A tryptophan on one of the target's helices lay at the heart of this binding site, with a second tryptophan on a neighboring helix and charged residues around the edges. The target was a DUF4347 domain-containing protein from Acaryochloridaceae, possibly a single domain of it, and the binder was an 86-residue minibinder. Every structure and every change in binding described here was computed, and none was measured.

Target sequence: MSQLMATENRSAETLAESGQHTQSIVVVDAAANNYQYLLTNRLLGIDVHILDGQQDGITQLQTLLQQSQTLSSLHLICQGAPGQLQLGSTLLCEMNLWVYADDIRQWRSSLSDNAEILIYGCDLAANRVGQAFISWLKFLTGAYVHVY

Starting binder: NKFKKIIKEIKDLAKAIHKDFGSEESKESFKDGLMEILFEVGLDIADEDDDDDSLTEDELEEIFDIISKLFKAYTNGDEEIFRKYA

Backbone model:
């Protein structure tokens, strides 16, 4: 209870903290736990999108980003494991990264200089495989990547 | 000297698959070797070591470009690309 509320509050504070000159979206994977709580916060004017779990999440996210204004931050609320990030029907990991590398690099056109990608609700960086995976995400997107 | 080591590893992979192009064993070995290189490079980025041997951004971009071309050649069956990088 309190940890989930603290996570939700921290996300809302991050989005509001730079509201004057920032563009942000929140993307929630269909497999993420307790995302209904985040939908309630849409009443705060936060741009929240839910990925369809039956379709490739890399493609869905690319489409969403192409339709957005240039973003200073992208918030991903997802399930995963060290080095494994569930995005829709795709479990993105080092083994299939090259299939999606060109697609992920194109996210750069929708991200500002010094943009941040914040990933919540999974333990992506808990081991060396996960750290290497995050490093490649940083390289491909050109963004600062934070994992919570 | 990590960049030189990584480039040598990539060239060795290209040489090996070129020599036995088309076999399922050489394809699997190439994929496995490529994954090991990606892991090694990813850890170098993660460690943020101020060692003079650390990969620079220009070196990372070159490694990525070569690996991308080799992976596309692997997928498309373009044997000539492997000879070029061997």
């Amino acid at each position: 209870m309190s940890q989930l509320m603290a996570t939700e509050n921290r996300s809302a504070e991050t989005l509001a903290e730079s509201g004057q000159h920032t563009q942000s979206i929140v993307v929630v994977d269909a497999a993420a736990n307790n995302y209904q709580y985040l939908l309630t916060n849409r009443l705060l004017g936060i741009d929240v999108h839910i990925l369809d779990g039956q379709q490739d999440g890399i493609t869905q996210l690319q489409t969403l980003l192409q339709q957005s204004q240039t973003l200073s931050s992208l918030h991903l609320i997802c399930q995963g494991a060290p080095g494994q990030l569930q995005l829709g029907s795709t479990l993105l990991c080092e083994m299939n990264l090259w299939v999606y590398a060109d697609d992920i690099r194109q996210w750069r056109s929708s991200l500002s200089d010094n943009a941040e990608i914040l990933i919540y609700g999974c333990d992506l960086a808990a081991n060396r495989v996960g750290q290497a995976f995050i490093s490649w995400l940083k390289f491909l997107t050109g963004a600062y990547v934070h994992v919570y | 000297n990590k960049f030189k080591k990584i480039i040598k590893e990539i060239k060795d992979l290209a040489k090996a698959i070129h020599k036995d192009f088309g076999s399922e064993e050489s394809k699997e070995s190439f994929k496995d070797g490529l994954m090991e290189i990606l892991f090694e490079v990813g850890l170098d980025i993660a460690d943020e070591d101020d060692d003079d041997d650390s990969l620079t951004e220009d070196e990372l971009e070159e490694i990525f470009d070569i690996i991308s071309k080799l992976f596309k050649a692997y997928t498309n069956g373009d044997e000539e690309i492997f000879r070029k990088y061997a």

The binder's second helix lay along the target's central W136 and the nearby A132 and S135, while its third helix covered W98, R105 and F139. Below, residues numbered 94 or higher belong to the target, and all others to the binder. Each mutant was made from, and compared with, the best design up to that point, called the parent sequence.

## Phenylalanine at position 42

The first mutation was G to F at position 42, in the second helix, where the glycine had made a backbone hydrogen bond with the target's S135. The mutant ranked far worse and could not be placed reliably on the target. Glycine lets helices approach closely, and there was probably no room for a ring.

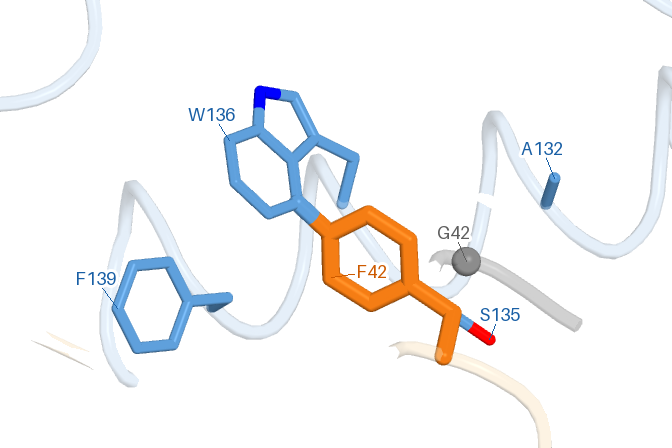
G to F at position 42 near the target's A132, S135, W136 and F139, with the old side chain gray, the new one orange and target residues blue. Throughout, dashed lines are the polar contacts of just the one model drawn; the discussion ignores those that don't recur across predictions.

## Positions 35, 42 and 43

This mutant combined M to W at position 35, G to L at position 42 and L to Q at position 43. The original residues had met M95, S135, and R128 with A132, respectively. It ranked far worse, again without a trustworthy binding pose. Crowding at position 42 would fit the previous result, although the other mutations could have contributed.

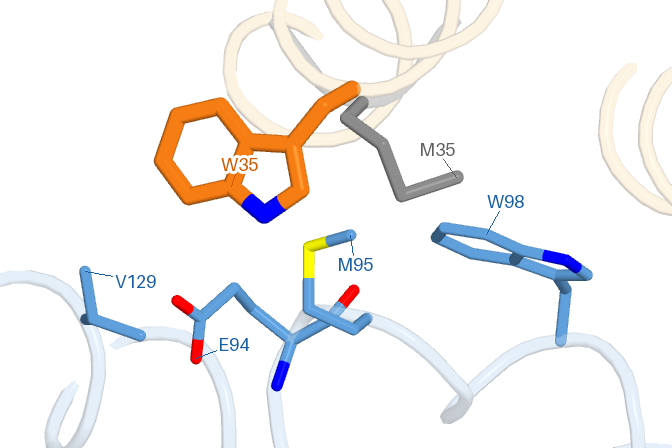
M to W at position 35, with the target's E94, M95, W98 and V129.

## Methionine at position 45

Further along the second helix, I45 had touched only S135. With I to M at position 45, the design ranked better and became the parent sequence. The methionine kept that contact and also reached W136 and F139. Its longer, unbranched chain probably allowed it to settle against aromatic rings that isoleucine could not reach.

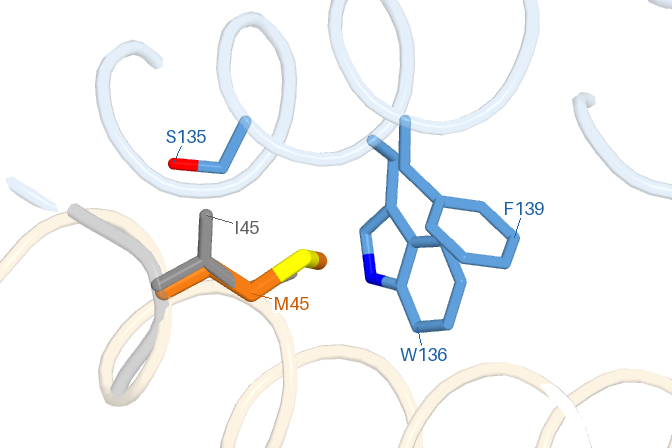
I to M at position 45, with the target's S135, W136 and F139.

## Positions 35, 64 and 71

M to W at position 35 was joined by F to L at positions 64 and 71, both in the third helix. M35 had rested on M95, F64 on A101, R105, F139 and L140, and F71 on W98 and V99. Predicted binding was far weaker. W35 added E94, but L64 retained only R105 and L71 only W98, while the binder's F39 lost its links to E94 and R128. Thinner coverage of the nonpolar surface was a plausible cause, though no mutation was isolated.

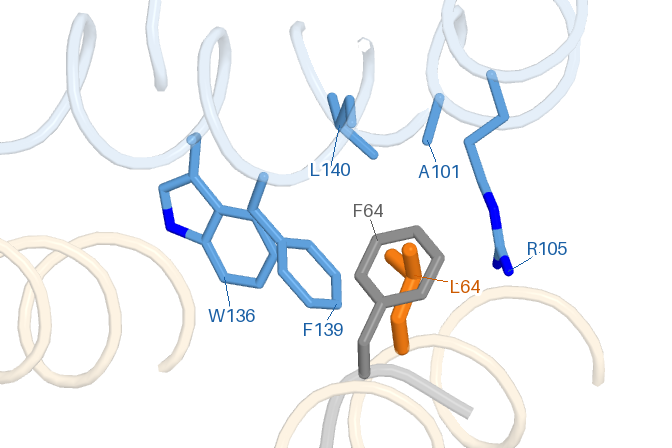
F to L at position 64, with the target's A101, R105, W136, F139 and L140.

## Positions 39, 43 and 61

Next came F to E at position 39, L to I at position 43 and E to W at position 61. F39 had lain against R128, V129 and A132, with a backbone hydrogen bond to E94. L43 had touched R128 and A132, and E61 had paired with R105 and touched F139.

The combination ranked far worse. E39 gained a salt bridge to R128, I43 added Q131 and W61 reached L140, but the salt bridge to R105 disappeared and the binder's F64 lost R105 and F139. The new contacts may not have repaid those losses, or the cost of placing a charge beside nonpolar V129.

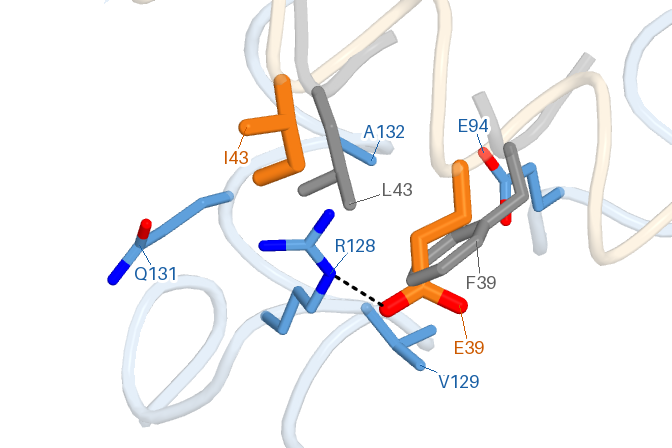
F to E at position 39 and L to I at position 43, with the target's E94, R128, V129, Q131 and A132.

## Valine at position 35

The mutation M to V at position 35 shortened a side chain whose only partner had been M95. The ranking was essentially unchanged, and the parent sequence was kept. Valine still reached M95, suggesting that methionine's length was unnecessary, and F39 lost its links to E94 and A132 at no evident cost.

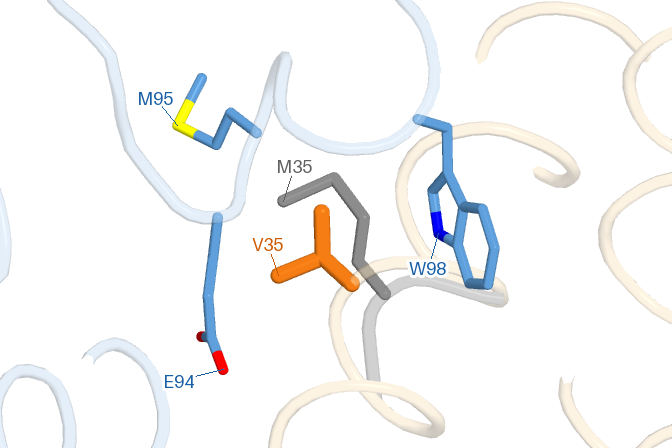
M to V at position 35, with the target's E94, M95 and W98.

## Positions 47, 61 and 64

This mutant carried D to S at position 47, E to T at position 61 and F to W at position 64. D47, in a loop, had formed a salt bridge with R128, and E61 another with R105, which F64 also touched. The design was predicted to bind more weakly. S47 had no lasting partner, T61 only grazed F139, and W64 exchanged R105 for W136. Losing both salt bridges was a likely cost, but it could not be separated from the effect of the larger ring.

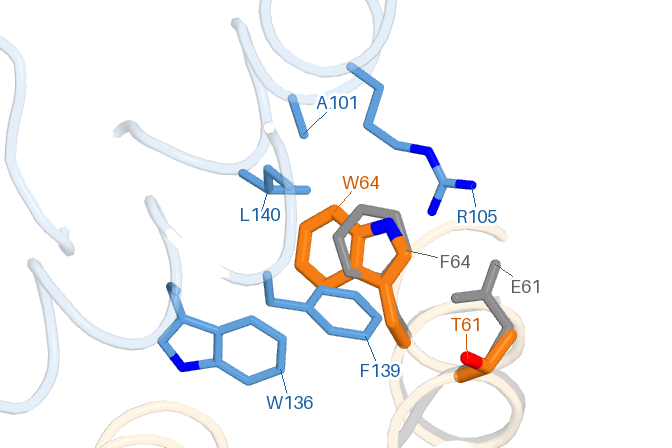
F to W at position 64 and E to T at position 61, with the target's A101, R105, W136, F139 and L140.

## Phenylalanine in place of L38

The binder's L38 had touched both W98 and W136, with a backbone hydrogen bond to the latter. L to F at position 38 left the ranking about where it was, and was not retained. The ring kept W136, left W98 and reached E94, L97, A132 and F133, while F39 lost its links to E94 and A132. Gains and losses may have canceled.

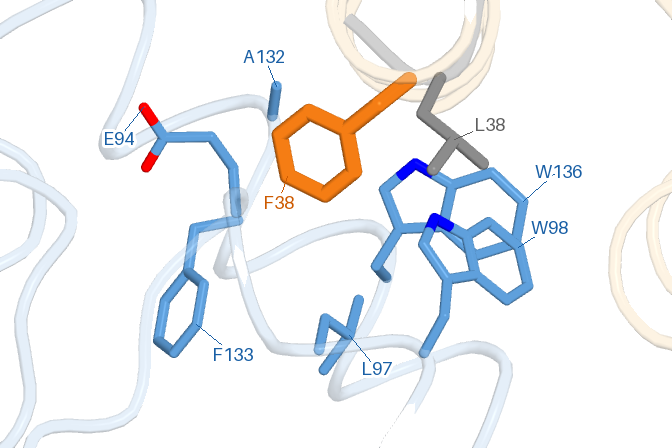
L to F at position 38, with the target's E94, L97, W98, A132, F133 and W136.

## Lysine at position 57

E to K at position 57 reversed the charge of a third-helix residue that had no persistent contact with the target. Predicted binding hardly moved. The lysine found no partner either, which probably explained the indifference.

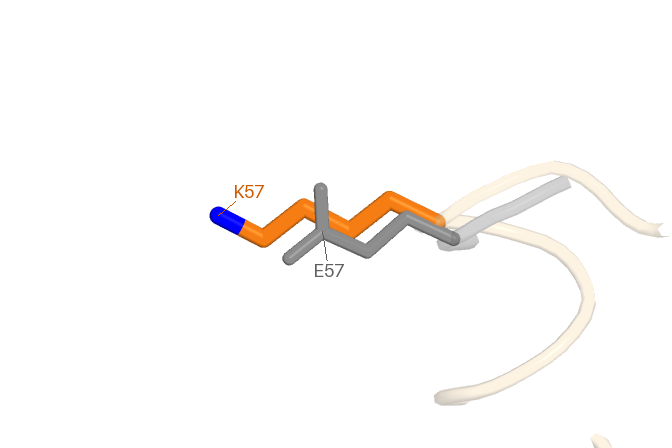
E to K at position 57, with no target residue near enough to be drawn.

## Positions 35, 38 and 42

Three mutations were made along the second helix: M to V at position 35, L to Y at position 38 and G to S at position 42. The old residues had met M95, the two tryptophans and S135, respectively. This mutant ranked better and became the parent sequence, carrying M45 with it.

Y38 lay against E94, L97, A132 and W136, kept the backbone hydrogen bond with W136 and added a hydrogen bond to the backbone of F133. V35 now touched E94, and S42 rested on A132, apparently small enough to fit. The binder's L43 lost R128 and A132, and F39 its hydrogen bond to E94. The new bond to F133 was an attractive explanation, but this mutant alone could not assign the credit.

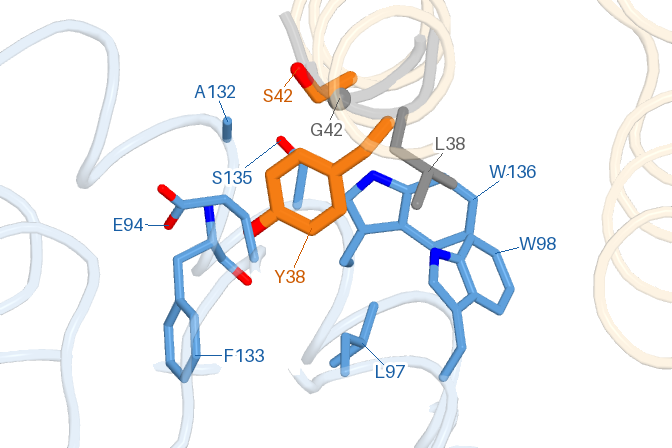
L to Y at position 38 and G to S at position 42, with the target's E94, L97, W98, A132, F133, S135 and W136.

## Arginine at position 39

In the new parent sequence, F39 lay against E94, V129 and A132. After F to R at position 39, the design ranked worse. The arginine formed a salt bridge with E94 but gave up V129 and A132. An exposed ion pair was probably worth less than a ring covering that nonpolar patch.

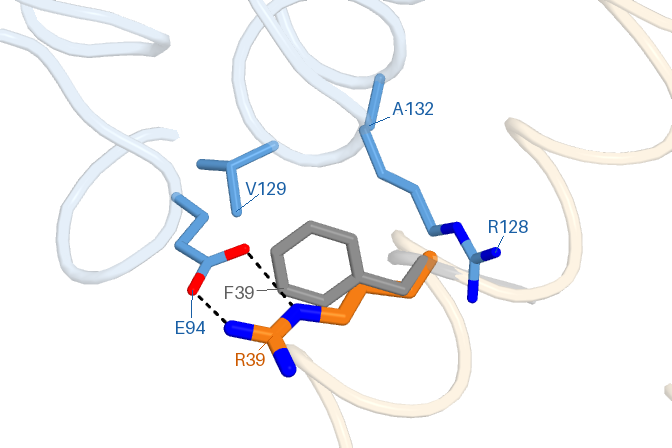
F to R at position 39, with the target's E94, R128, V129 and A132.

## Isoleucine at position 35

V to I at position 35 added one carbon to a side chain that had touched E94. The mutant ranked level with the parent sequence, which was retained. Isoleucine reached M95 as well, but this contact at the edge of the site seemed to matter little.

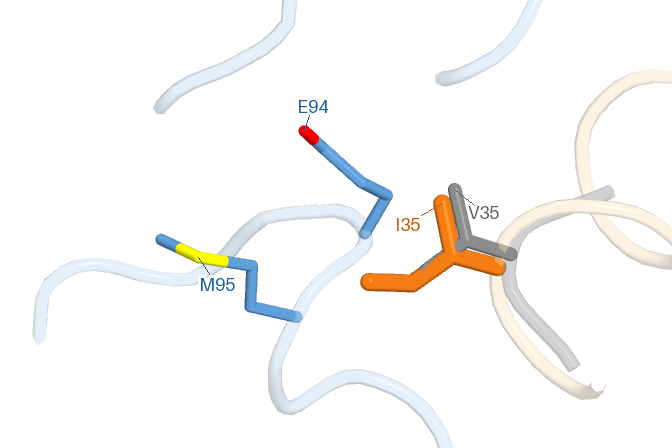
V to I at position 35, with the target's E94 and M95.

## Glutamine at position 64

F to Q at position 64 put a polar side chain where the ring had touched W98, A101, R105, F139 and L140. Predicted binding was about the same, and F64 was kept. The glutamine lay against A101, W136, F139 and L140 and hydrogen-bonded to D102 and R105. Elsewhere, Y38 reached W98, and the binder's E57 and E61 paired with R108. These new interactions may have compensated for the missing ring.

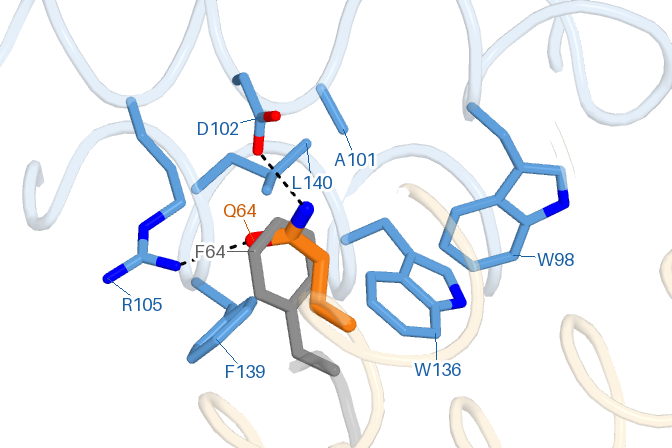
F to Q at position 64, with the target's W98, A101, D102, R105, W136, F139 and L140.

## Positions 38, 64 and 67

Here Y to M at position 38 accompanied F to A at position 64 and I to A at position 67. Y38 had bonded to the F133 backbone, F64 had stretched from W98 to L140, and I67 had touched W98. The mutant was predicted to bind far more weakly. M38 met the two tryptophans but lacked the bond to F133, and the alanines touched only W98. Despite new peripheral contacts, including a salt bridge from E61 to R108, both helices had probably lost too much of their hold.

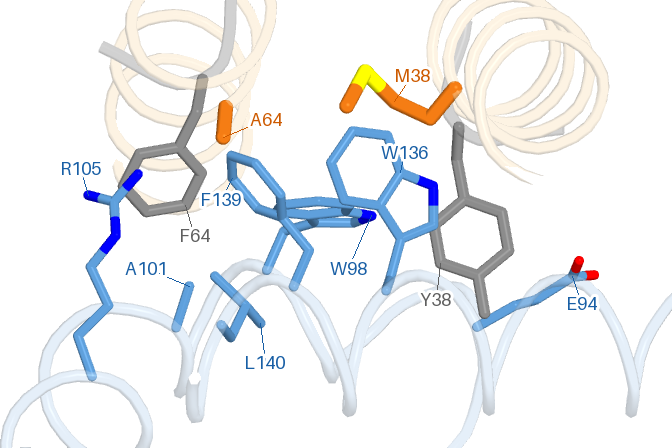
F to A at position 64 and Y to M at position 38, with the target's E94, W98, A101, R105, W136, F139 and L140.

## Glutamate at position 65

D to E at position 65 lengthened an acidic residue that had no regular partner on the target. No appreciable change in ranking followed. The glutamate also stayed unengaged, and the loss of contact between E61 and F139 seemed inconsequential.

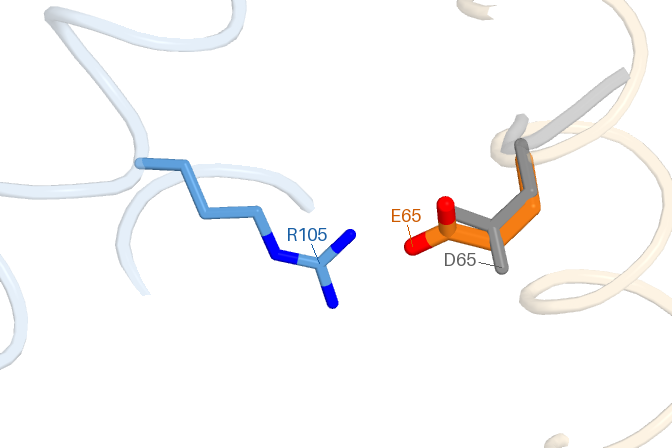
D to E at position 65, with the target's R105.

## Positions 38, 41 and 67

This mutant combined Y to L at position 38, V to I at position 41 and I to G at position 67. Y38 and V41 had both lain against W136, the tyrosine also bonding to F133, and I67 had met W98. It ranked far worse. L38 made neither of the tyrosine's hydrogen bonds, I41 and G67 only brushed their tryptophans, and E61 and F64 lost R105. Any of these losses could have contributed, as could glycine's tendency to destabilize a helix.

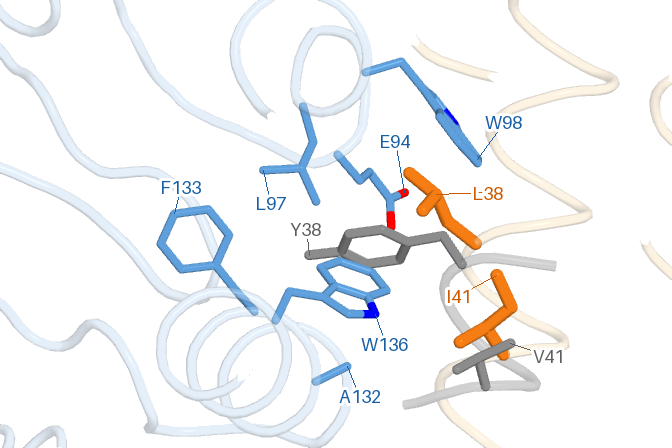
Y to L at position 38 and V to I at position 41, with the target's E94, L97, W98, A132, F133 and W136.

## Phenylalanine in place of Y38

Y to F at position 38 removed only the hydroxyl from the residue that had bonded to the F133 backbone. Predicted binding was far weaker. The ring still touched E94, L97, A132 and W136 and now rested on F133, but the hydrogen bond to F133 was gone. New salt bridges from E61 to R108 and from D65 to R105 did not compensate.

This isolated the hydroxyl as important in this parent sequence, probably because it satisfied a sheltered backbone group. The earlier exchange of leucine for phenylalanine had been neutral, but it had removed no hydroxyl and had been made alongside M35 and G42.

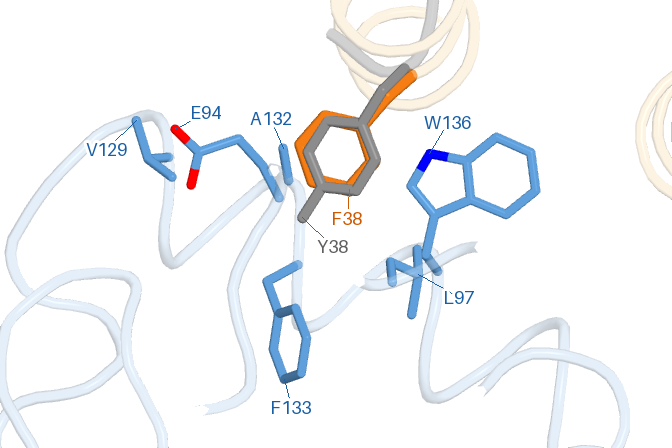
Y to F at position 38, with the target's E94, L97, V129, A132, F133 and W136.

## The resulting design

The best design carried M to V at position 35, L to Y at position 38, G to S at position 42 and I to M at position 45. It ranked far better than the starting binder, and its interface was predicted with confidence.

Final binder: NKFKKIIKEIKDLAKAIHKDFGSEESKESFKDGLVEIYFEVSLDMADEDDDDDSLTEDELEEIFDIISKLFKAYTNGDEEIFRKYA

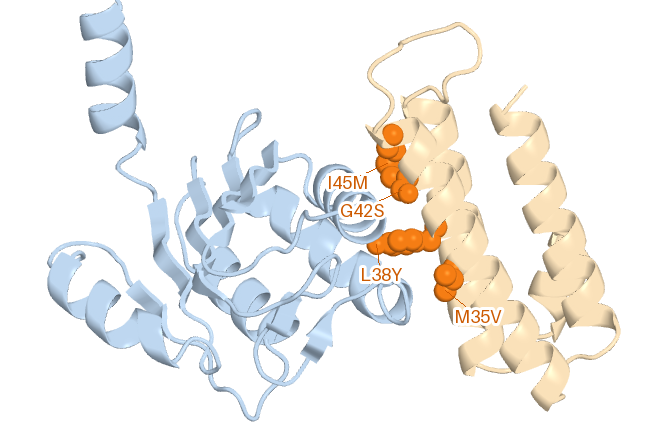
The final complex, with the target pale blue, the binder pale orange and the side chains that differ from the start shown as orange spheres.

The predictions favored a binder whose second helix fitted closely around the target's W136. This called for tyrosine at position 38 to bond to the F133 backbone, a small residue at 42, and flexible methionine at 45 to reach W136 and F139. Position 39 did best with phenylalanine over V129 and A132, while methionine, valine and isoleucine all served at 35.

On the third helix, position 64 accepted either phenylalanine or a hydrogen-bonding glutamine. The best design also kept nonpolar I67 and F71 against the target's W98, and paired E61 with R105 and K72 with D102, although none of these was tested alone. The mutations at 57 and 65 made little difference.

The predictions argued against bulk at position 42, charge at 39 and loss of the hydroxyl at 38. Combinations that shrank the nonpolar side chains at 64, 67 or 71 also fared poorly, and a new salt bridge was no dependable substitute for a close fit.